# Designing a nanobody against a DUF4261 protein

The target is a DUF4261 domain-containing protein from Streptosporangiales.

Target sequence: MTAQHPHPIAEHPHPIAERPHPMSAAALLRSGATAVKNESSGIAHGRDRWLALADQAADLTDEGLAEVTDEDLAGALVAAWVKRPIHDGQVLYSCGMHLLGAPEVEIEVGAAPPAKAELPELVAHLDTLAIYLLTDPRAEEIEDGAGFRMTEDAPRWSLRTGPCDRYDEDDLFFNPYGYVRLTPAP

Starting nanobody, numbered sequentially along the chain: QVQLVESGGGPVEAGGSLRLSCAASGRISFSYYLAWFRQAPGKEREFLSVLDFVGDIISIADSVKGRFTMSRDPAKITVYLQMNGLKPEDTAVYYCAAGVPLYDIRGKPTFYFEDWGQGTQVTVSS

Folding the sequences together gives this model.
Amino acid sequence: MTAQHPHPIAEHPHPIAERPHPMSAAALLRSGATAVKNESSGIAHGRDRWLALADQAADLTDEGLAEVTDEDLAGALVAAWVKRPIHDGQVLYSCGMHLLGAPEVEIEVGAAPPAKAELPELVAHLDTLAIYLLTDPRAEEIEDGAGFRMTEDAPRWSLRTGPCDRYDEDDLFFNPYGYVRLTPAP
Amino acid sequence: QVQLVESGGGPVEAGGSLRLSCAASGRISFSYYLAWFRQAPGKEREFLSVLDFVGDIISIADSVKGRFTMSRDPAKITVYLQMNGLKPEDTAVYYCAAGVPLYDIRGKPTFYFEDWGQGTQVTVSS
Repeated sequence: MTAQHPHPIAEHPHPIAERPHPMSAAALLRSGATAVKNESSGIAHGRDRWLALADQAADLTDEGLAEVTDEDLAGALVAAWVKRPIHDGQVLYSCGMHLLGAPEVEIEVGAAPPAKAELPELVAHLDTLAIYLLTDPRAEEIEDGAGFRMTEDAPRWSLRTGPCDRYDEDDLFFNPYGYVRLTPAP
Repeated sequence: QVQLVESGGGPVEAGGSLRLSCAASGRISFSYYLAWFRQAPGKEREFLSVLDFVGDIISIADSVKGRFTMSRDPAKITVYLQMNGLKPEDTAVYYCAAGVPLYDIRGKPTFYFEDWGQGTQVTVSS
């Protein structure tokens, strides 16, 4: 399958580390369904959205016609659980990746709000990084200063990593996995 | 580069119903919100409703509450506008739009719709 479709590429100094098998579509569904069962009725709205996504994926099971990719499922989870983009005056960032076991995704935009016409592409970059963090086994090896490309032929970004400094450790929004920030490459 | 194509418009008698469709194609992120607008002759474009990617209605205009409902096909990027109890003042070109939100640090969104369809005419006769 040497498709022409672009894939995110992070520039790592190391080969892909040995990881547990990537999360399958069924595993993502079961993880989400378990979370819904463990929450009180106070998340009924989130529960309904979650169950709708699980029903969509279940119609395309691995044993049937498994056309739903891990990336599609990761994208649906990000859409369901992650608020983005949030602008803090210099950075567009996400809140909710901690629920999926990953760092928040960020992109540096400077002091002015991005132009309206630029916003969809910036959000697409955030989503590409989020899906990479959730699906690619090499994501755990990202180091501060590593390169990243949205596709093999796309312009290079520089990644900055760090601990969560937006929320205190006892805040519901605290992300123990920190953040990964897209910055312009030199 | 999102392309939006509306369909389902046409003439209808007052009190009648129509269902509009909007098919989206191209490079659509999971962050895209889909919305319906309309523009009556001689008036400014009016917001009607917005849906998030998973099908939750975020907002609907008071002028059509109770008569119009918005829904999404869960298997694809298609949204519908079900219009019931149509009145002559509902006569307009109906537009589908796609865009993304921008949140401030308090979580308050501003919605920006940069991609628009060409519209479908709805004409309600008395």

All structures and outcomes here are computed predictions, and none has been measured in an experiment.

## 1. What does Y32H+Y112K do to the starting design?

Prediction: The variant is far less likely to bind, by the model, so the starting design remains the template, the best design so far. In CDR3, Tyr112 rests against the target's Lys116 and Leu119, whereas Lys112 finds no lasting partner. Losing the ring and placing a positive charge near a target lysine may both hurt. CDR1 position 32 only grazes target Pro120 with either side chain.

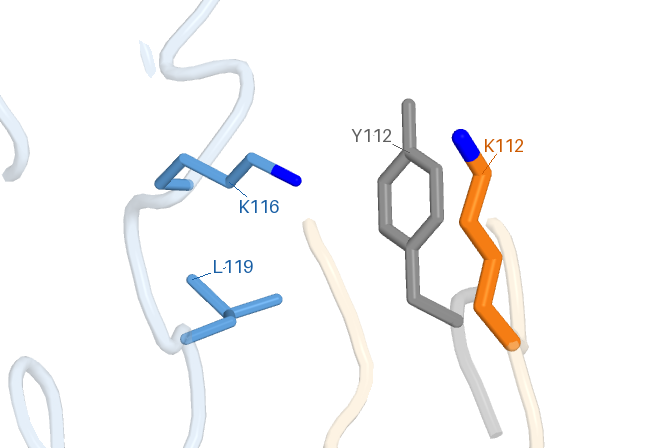
Y112K beside target Lys116 and Leu119, with the old side chain gray, the new one orange and target residues blue. Only one of the repeated predictions is pictured each time, with dashes for its possible hydrogen bonds; a bond that most other predictions lack is treated as absent in the text.

## 2. How does S31N+Y112H fare?

Prediction: Predicted affinity falls. Ser31 in CDR1 hydrogen-bonds to target Arg84 and Asp127; the larger Asn31 lies against Arg84 and bonds to its backbone, but loses Asp127. His112 keeps the tyrosine's partners. Elsewhere, binder Asp56 gives up its packing and salt bridge with target Arg49. Either substitution could be responsible.

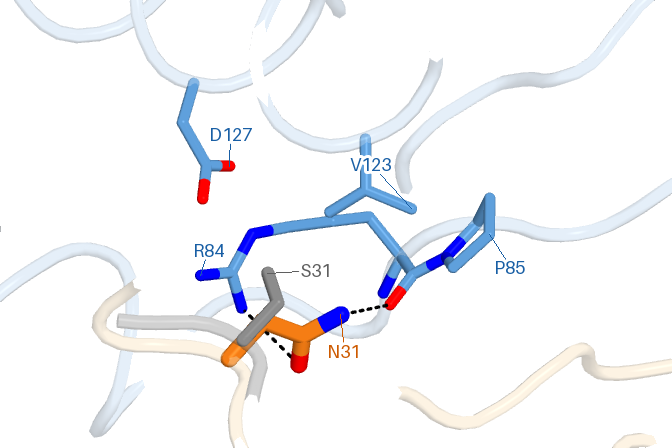
S31N with target Arg84, Pro85, Val123 and Asp127.

## 3. What follows from Y103R+I105M?

Prediction: By the score, this variant is far inferior. In the template's CDR3, Tyr103 lies along target residues Lys83 to Ile86 and pairs its backbone with those of Pro85 and His87, while binder Ile105 meets target Asp88. The model cannot place the variant reliably, so its contacts are unknown. Arginine may be a poor fit beside the target's positive Lys83 and Arg84.

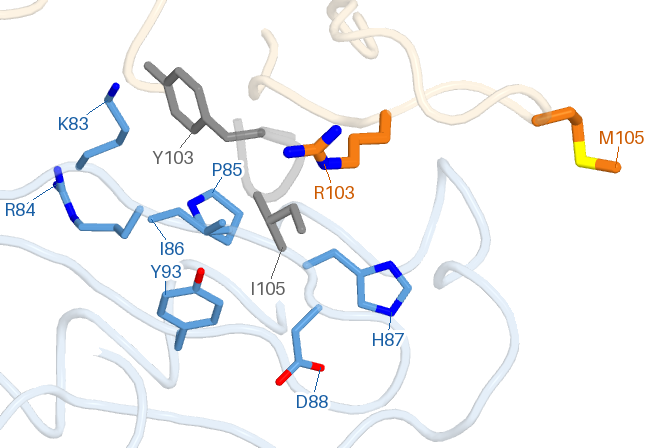
Y103R+I105M overlaid on the template's pose, with target Lys83 to Asp88 and Tyr93.

## 4. How does F30I+P101V compare with the template?

Prediction: Predicted affinity rises, and this variant becomes the template. In CDR1, Phe30 touches target Asp72, Gly75, Ala76 and Ala79. Ile30 keeps Gly75 and exchanges the others for Val78 and Asp127, suggesting that a compact, branched side chain fits better against these helices. CDR3 position 101 only brushes target Arg84, Pro85 and Leu119 either way, but removing proline could alter the loop, so the credit cannot be assigned.

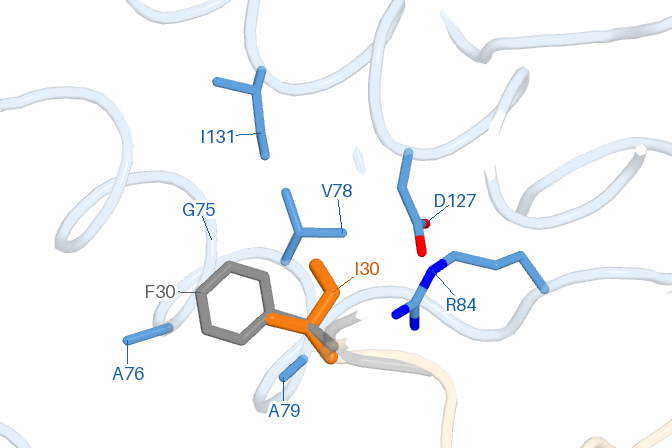
F30I among target Gly75, Ala76, Val78, Ala79 and Asp127.

## 5. What is the effect of S31Y+L102I?

Prediction: The model rates binding as less likely. Tyr31 loses serine's hydrogen bonds and its contact with target Val123, leaning on Pro120 instead. In CDR3, Ile102 touches target Pro85 and Leu119, as leucine does. The nanobody shifts: its Asp52 forms a salt bridge with target Arg49 and its Glu114 reaches target Lys116, but its Ile30 loses its packing. The ring may be too bulky for position 31.

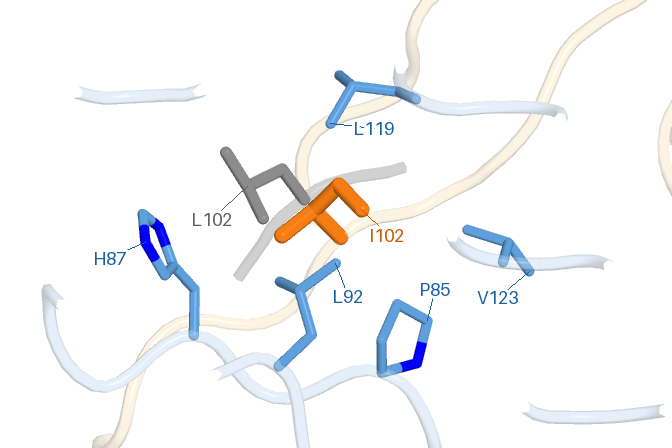
L102I near target Pro85, His87 and Leu119.

## 6. What happens with D56P+Y112D?

Prediction: The variant is inferior by the score. Asp56 in CDR2 hydrogen-bonds to target His45 and forms a salt bridge with Arg49; proline merely rests against that arginine. Asp112 keeps target Lys116 but loses Leu119, a hydrophobic partner poorly suited to a carboxylate. Binder Phe53 and Val54 also lose touch with target Ala79 and Ala80, respectively.

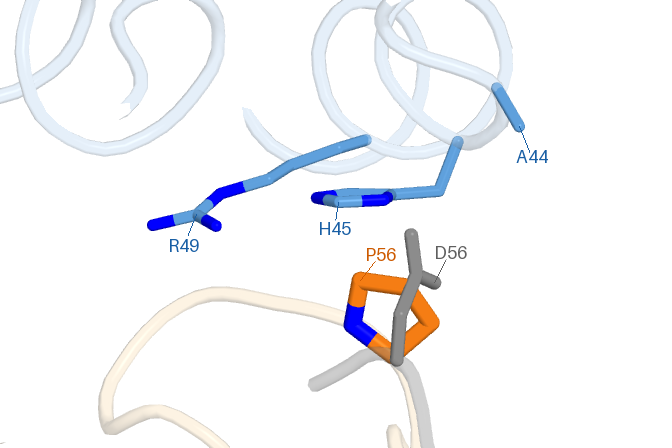
D56P beside target Ala44, His45 and Arg49.

## 7. Where does G55A+Y112W rank?

Prediction: Modelled affinity falls. Trp112 stays against target Lys116 and hydrogen-bonds to its backbone, but trades Leu119 for Pro120. In CDR2, Gly55 skims target Arg49, and alanine adds only faint contacts with Gln56, Ala79 and Ala80. Binder Phe53 loses target Ala79, and binder Val54 loses target Leu53 and Ala80, so the added methyl may disturb this loop.

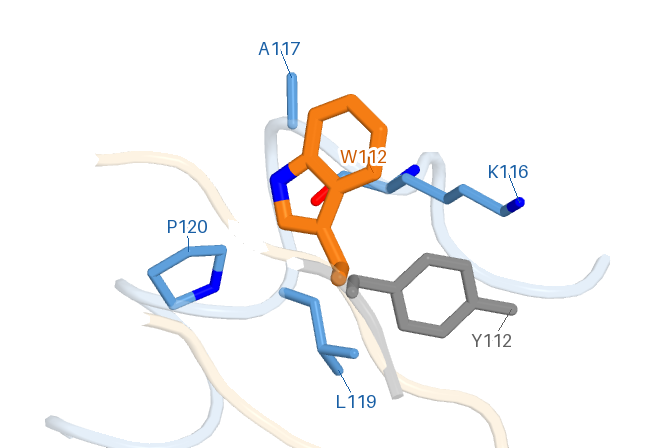
Y112W with target Lys116, Ala117, Leu119 and Pro120.

## 8. What comes of F53M+V54L?

Prediction: Predicted affinity is essentially unchanged, and the template stays. In CDR2, Met53 loses phenylalanine's contact with target Ala79. Leu54 covers target Leu53, Ala79 and Ala80 like valine, though without the backbone hydrogen bond to Arg49. Binder Glu114 gains contact with target Lys116. This nonpolar patch seems to accept either aliphatic residue at position 54.

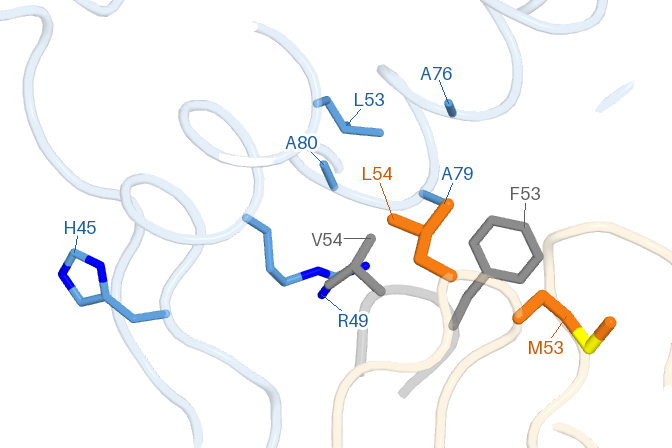
F53M+V54L facing target Arg49, Leu53, Ala79 and Ala80.

## 9. How does the model judge L102R+Y112L?

Prediction: It finds the variant much less likely to bind. The template's Leu102 and Tyr112 both lean on target Leu119, and also on Pro85 and Lys116, respectively. No dependable pose emerges for the variant. A charge at position 102 plausibly suits this nonpolar surface badly, though losing the ring at 112 may also matter.

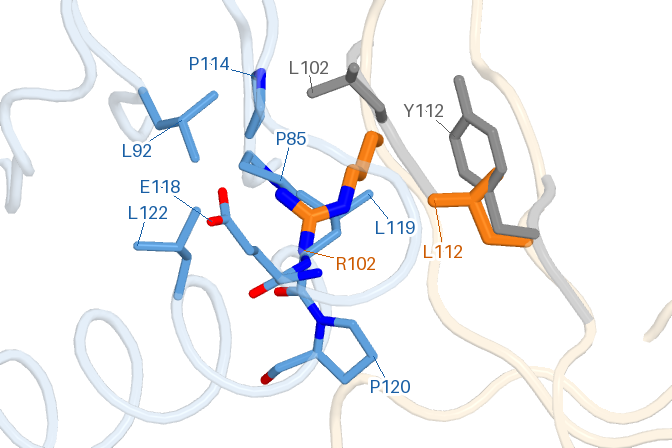
L102R+Y112L superimposed on the template's pose, near target Pro85, Leu92, Leu119 and Pro120.

## 10. What does S31G+D56T change?

Prediction: The variant is superior by the score and becomes the template. Gly31 gives up serine's hydrogen bonds and only grazes target Arg84, Val123 and Asp127. Thr56 loses target His45 and replaces the salt bridge to Arg49 with a hydrogen bond, still lying against it. Binder Val54 moves from target Ala79 to Ala76. These contacts do not readily explain the gain; glycine may let CDR1 settle more comfortably.

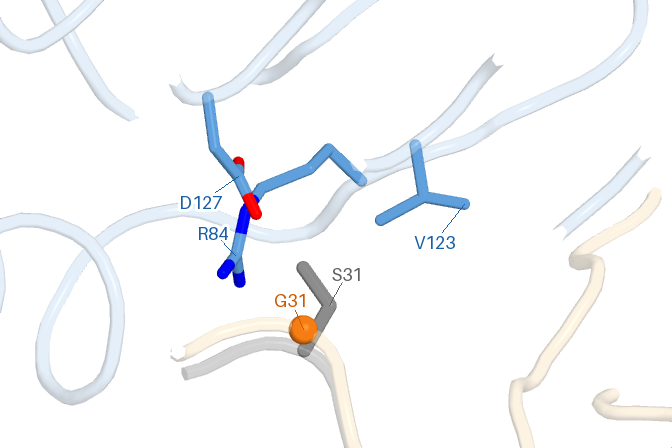
S31G beside target Arg84, Val123 and Asp127.

## 11. How does I57V+I58R perform?

Prediction: The score is about level, so neither substitution is kept. Neither CDR2 isoleucine has a lasting target contact. Val57 has none either, and Arg58 only brushes target Ala79, consistent with both positions lying outside the main interface.

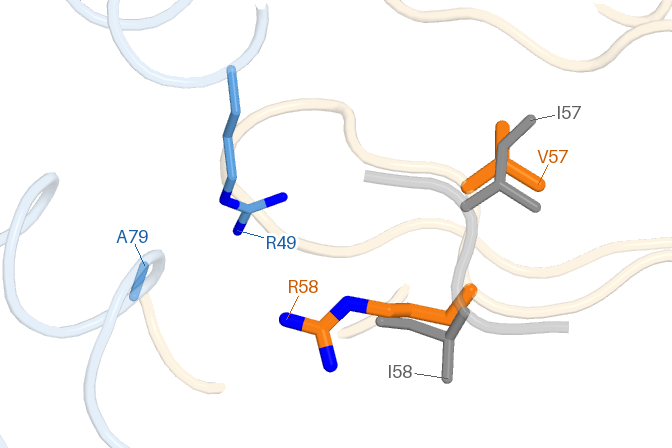
I57V+I58R with target Arg49 and Ala79.

## 12. What results from F53L+V54K?

Prediction: Computed affinity falls. Val54 sits against target Leu53, Ala76 and Ala80, whereas Lys54 scarcely reaches Ala76, probably because its charge is ill suited to that patch. Binder Leu53 loses phenylalanine's contact with target Ala79, and binder Ile30 loses a backbone hydrogen bond to target Arg84. New contacts from binder Tyr32 to target Pro120 and binder Val100 to target Val123 apparently do not compensate.

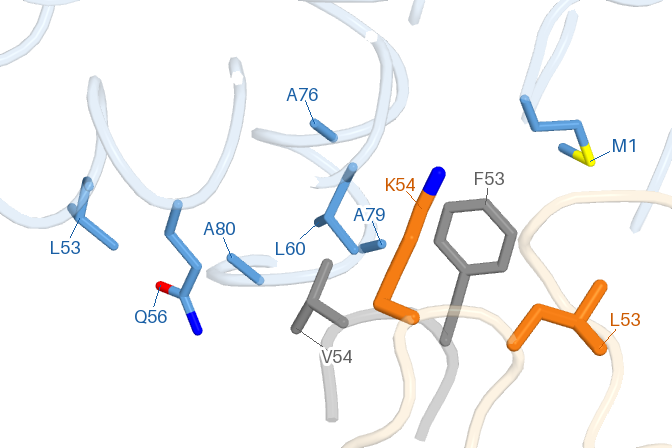
F53L+V54K near target Leu53, Ala76, Ala79 and Ala80.

## 13. Where does Y32T+F53Y stand?

Prediction: Binding is about as likely as before, by the model, and the template is retained. Thr32 loses only tyrosine's glancing contact with target Pro120. Tyr53 rests on target Ala79 as phenylalanine does, so its hydroxyl seems to add little.

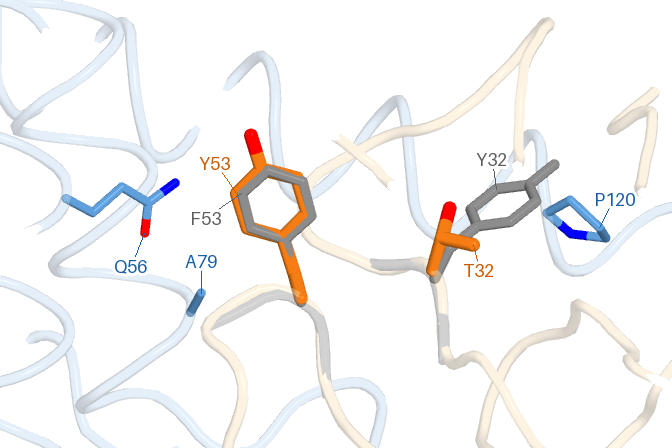
Y32T+F53Y with target Gln56, Ala79 and Pro120.

## 14. What about D52N+F53Y?

Prediction: Predicted affinity holds roughly steady, leaving the template in place. Tyr53 again preserves the contact with target Ala79. In CDR2, Asp52 only skims that alanine, and Asn52 skims it and Ala80, suggesting that the negative charge is dispensable.

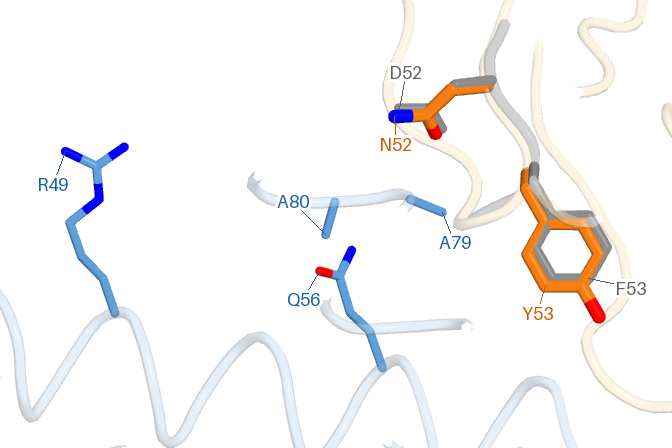
D52N+F53Y beside target Arg49, Gln56, Ala79 and Ala80.

## 15. How does I30Q+D52Q turn out?

Prediction: Predicted affinity falls sharply. Ile30 fits against target Gly75, Val78 and Asp127, and its backbone bonds to Arg84. Polar Gln30 makes only faint contacts. Gln52, like aspartate, hardly touches target Ala79, while binder Phe53 and Val54 lose their hold on the target's alanines. Loss of a hydrophobic anchor at position 30 is a plausible cause, although the longer side chain at 52 may contribute.

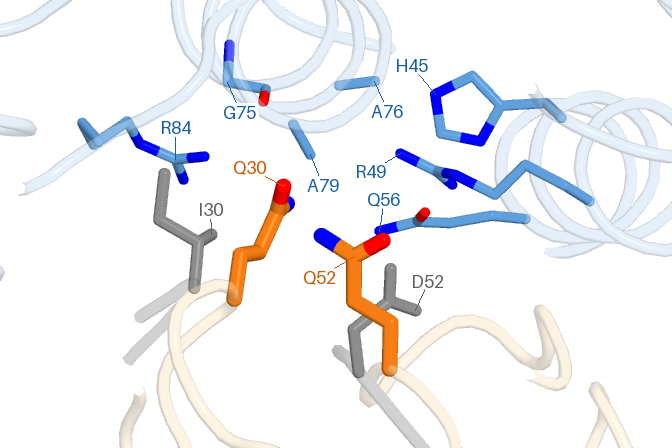
I30Q+D52Q with target Gln56, Gly75, Ala76, Ala79 and Arg84.

## 16. What does V54D+T56D do?

Prediction: By the score, the variant is inferior. Asp54 forms a salt bridge with target Arg49 and bonds to the backbone of Ala80, but loses valine's contacts with Leu53 and Ala76. The restored Asp56 lacks threonine's hold on target Arg49 and only grazes His45. The pose shifts, and binder Val100 gains target Val123. The new polar contacts seem a poor exchange for those lost.

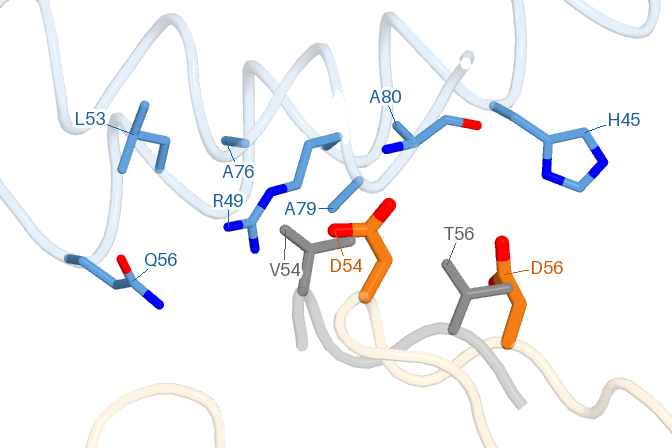
V54D+T56D among target His45, Arg49, Leu53, Ala76 and Ala80.

## The resulting design

The best design is variant 10, which carries F30I+S31G+D56T+P101V. It has a confidently modelled interface and is far more likely to bind than the starting nanobody, by the model.

Final sequence: QVQLVESGGGPVEAGGSLRLSCAASGRISIGYYLAWFRQAPGKEREFLSVLDFVGTIISIADSVKGRFTMSRDPAKITVYLQMNGLKPEDTAVYYCAAGVVLYDIRGKPTFYFEDWGQGTQVTVSS

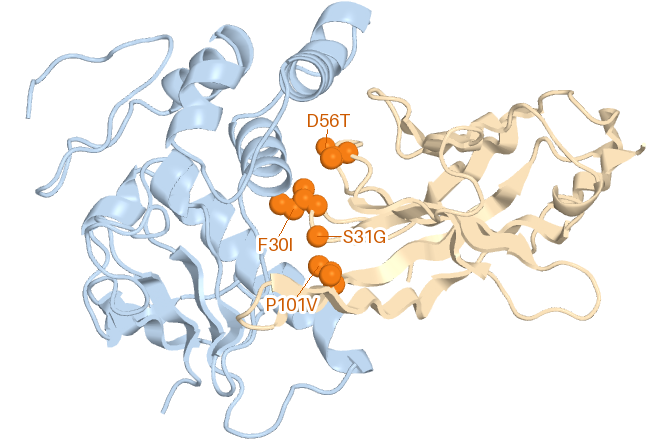
The whole final complex, with the target pale blue, the binder pale orange and side chains that differ from the start as orange spheres.

## What this target wants from a binder

Substitutions always come in pairs here, so preferences at single positions are inferences.

In CDR1, the predictions favor hydrophobic Ile30 against target Gly75 and Val78, next to a very small residue such as Gly31. In CDR2, they favor valine or leucine at 54 for the patch around target Leu53 and Ala80, and neutral, hydrogen-bonding Thr56 at target Arg49. Binder Phe53 covers target Ala79, with tyrosine also tolerated.

In CDR3, they favor retaining Tyr103 and Ile105 along the target's Lys83 to Asp88 loop, and nonpolar Val100 and Leu102 with aromatic Tyr112 around target Leu119. Binder Val101 accompanies a gain despite making little contact.

The predictions disfavor variants with charged residues at binder positions 54, 102 or 103, glutamine at 30, larger side chains at 31, or any of the tested replacements for Tyr112.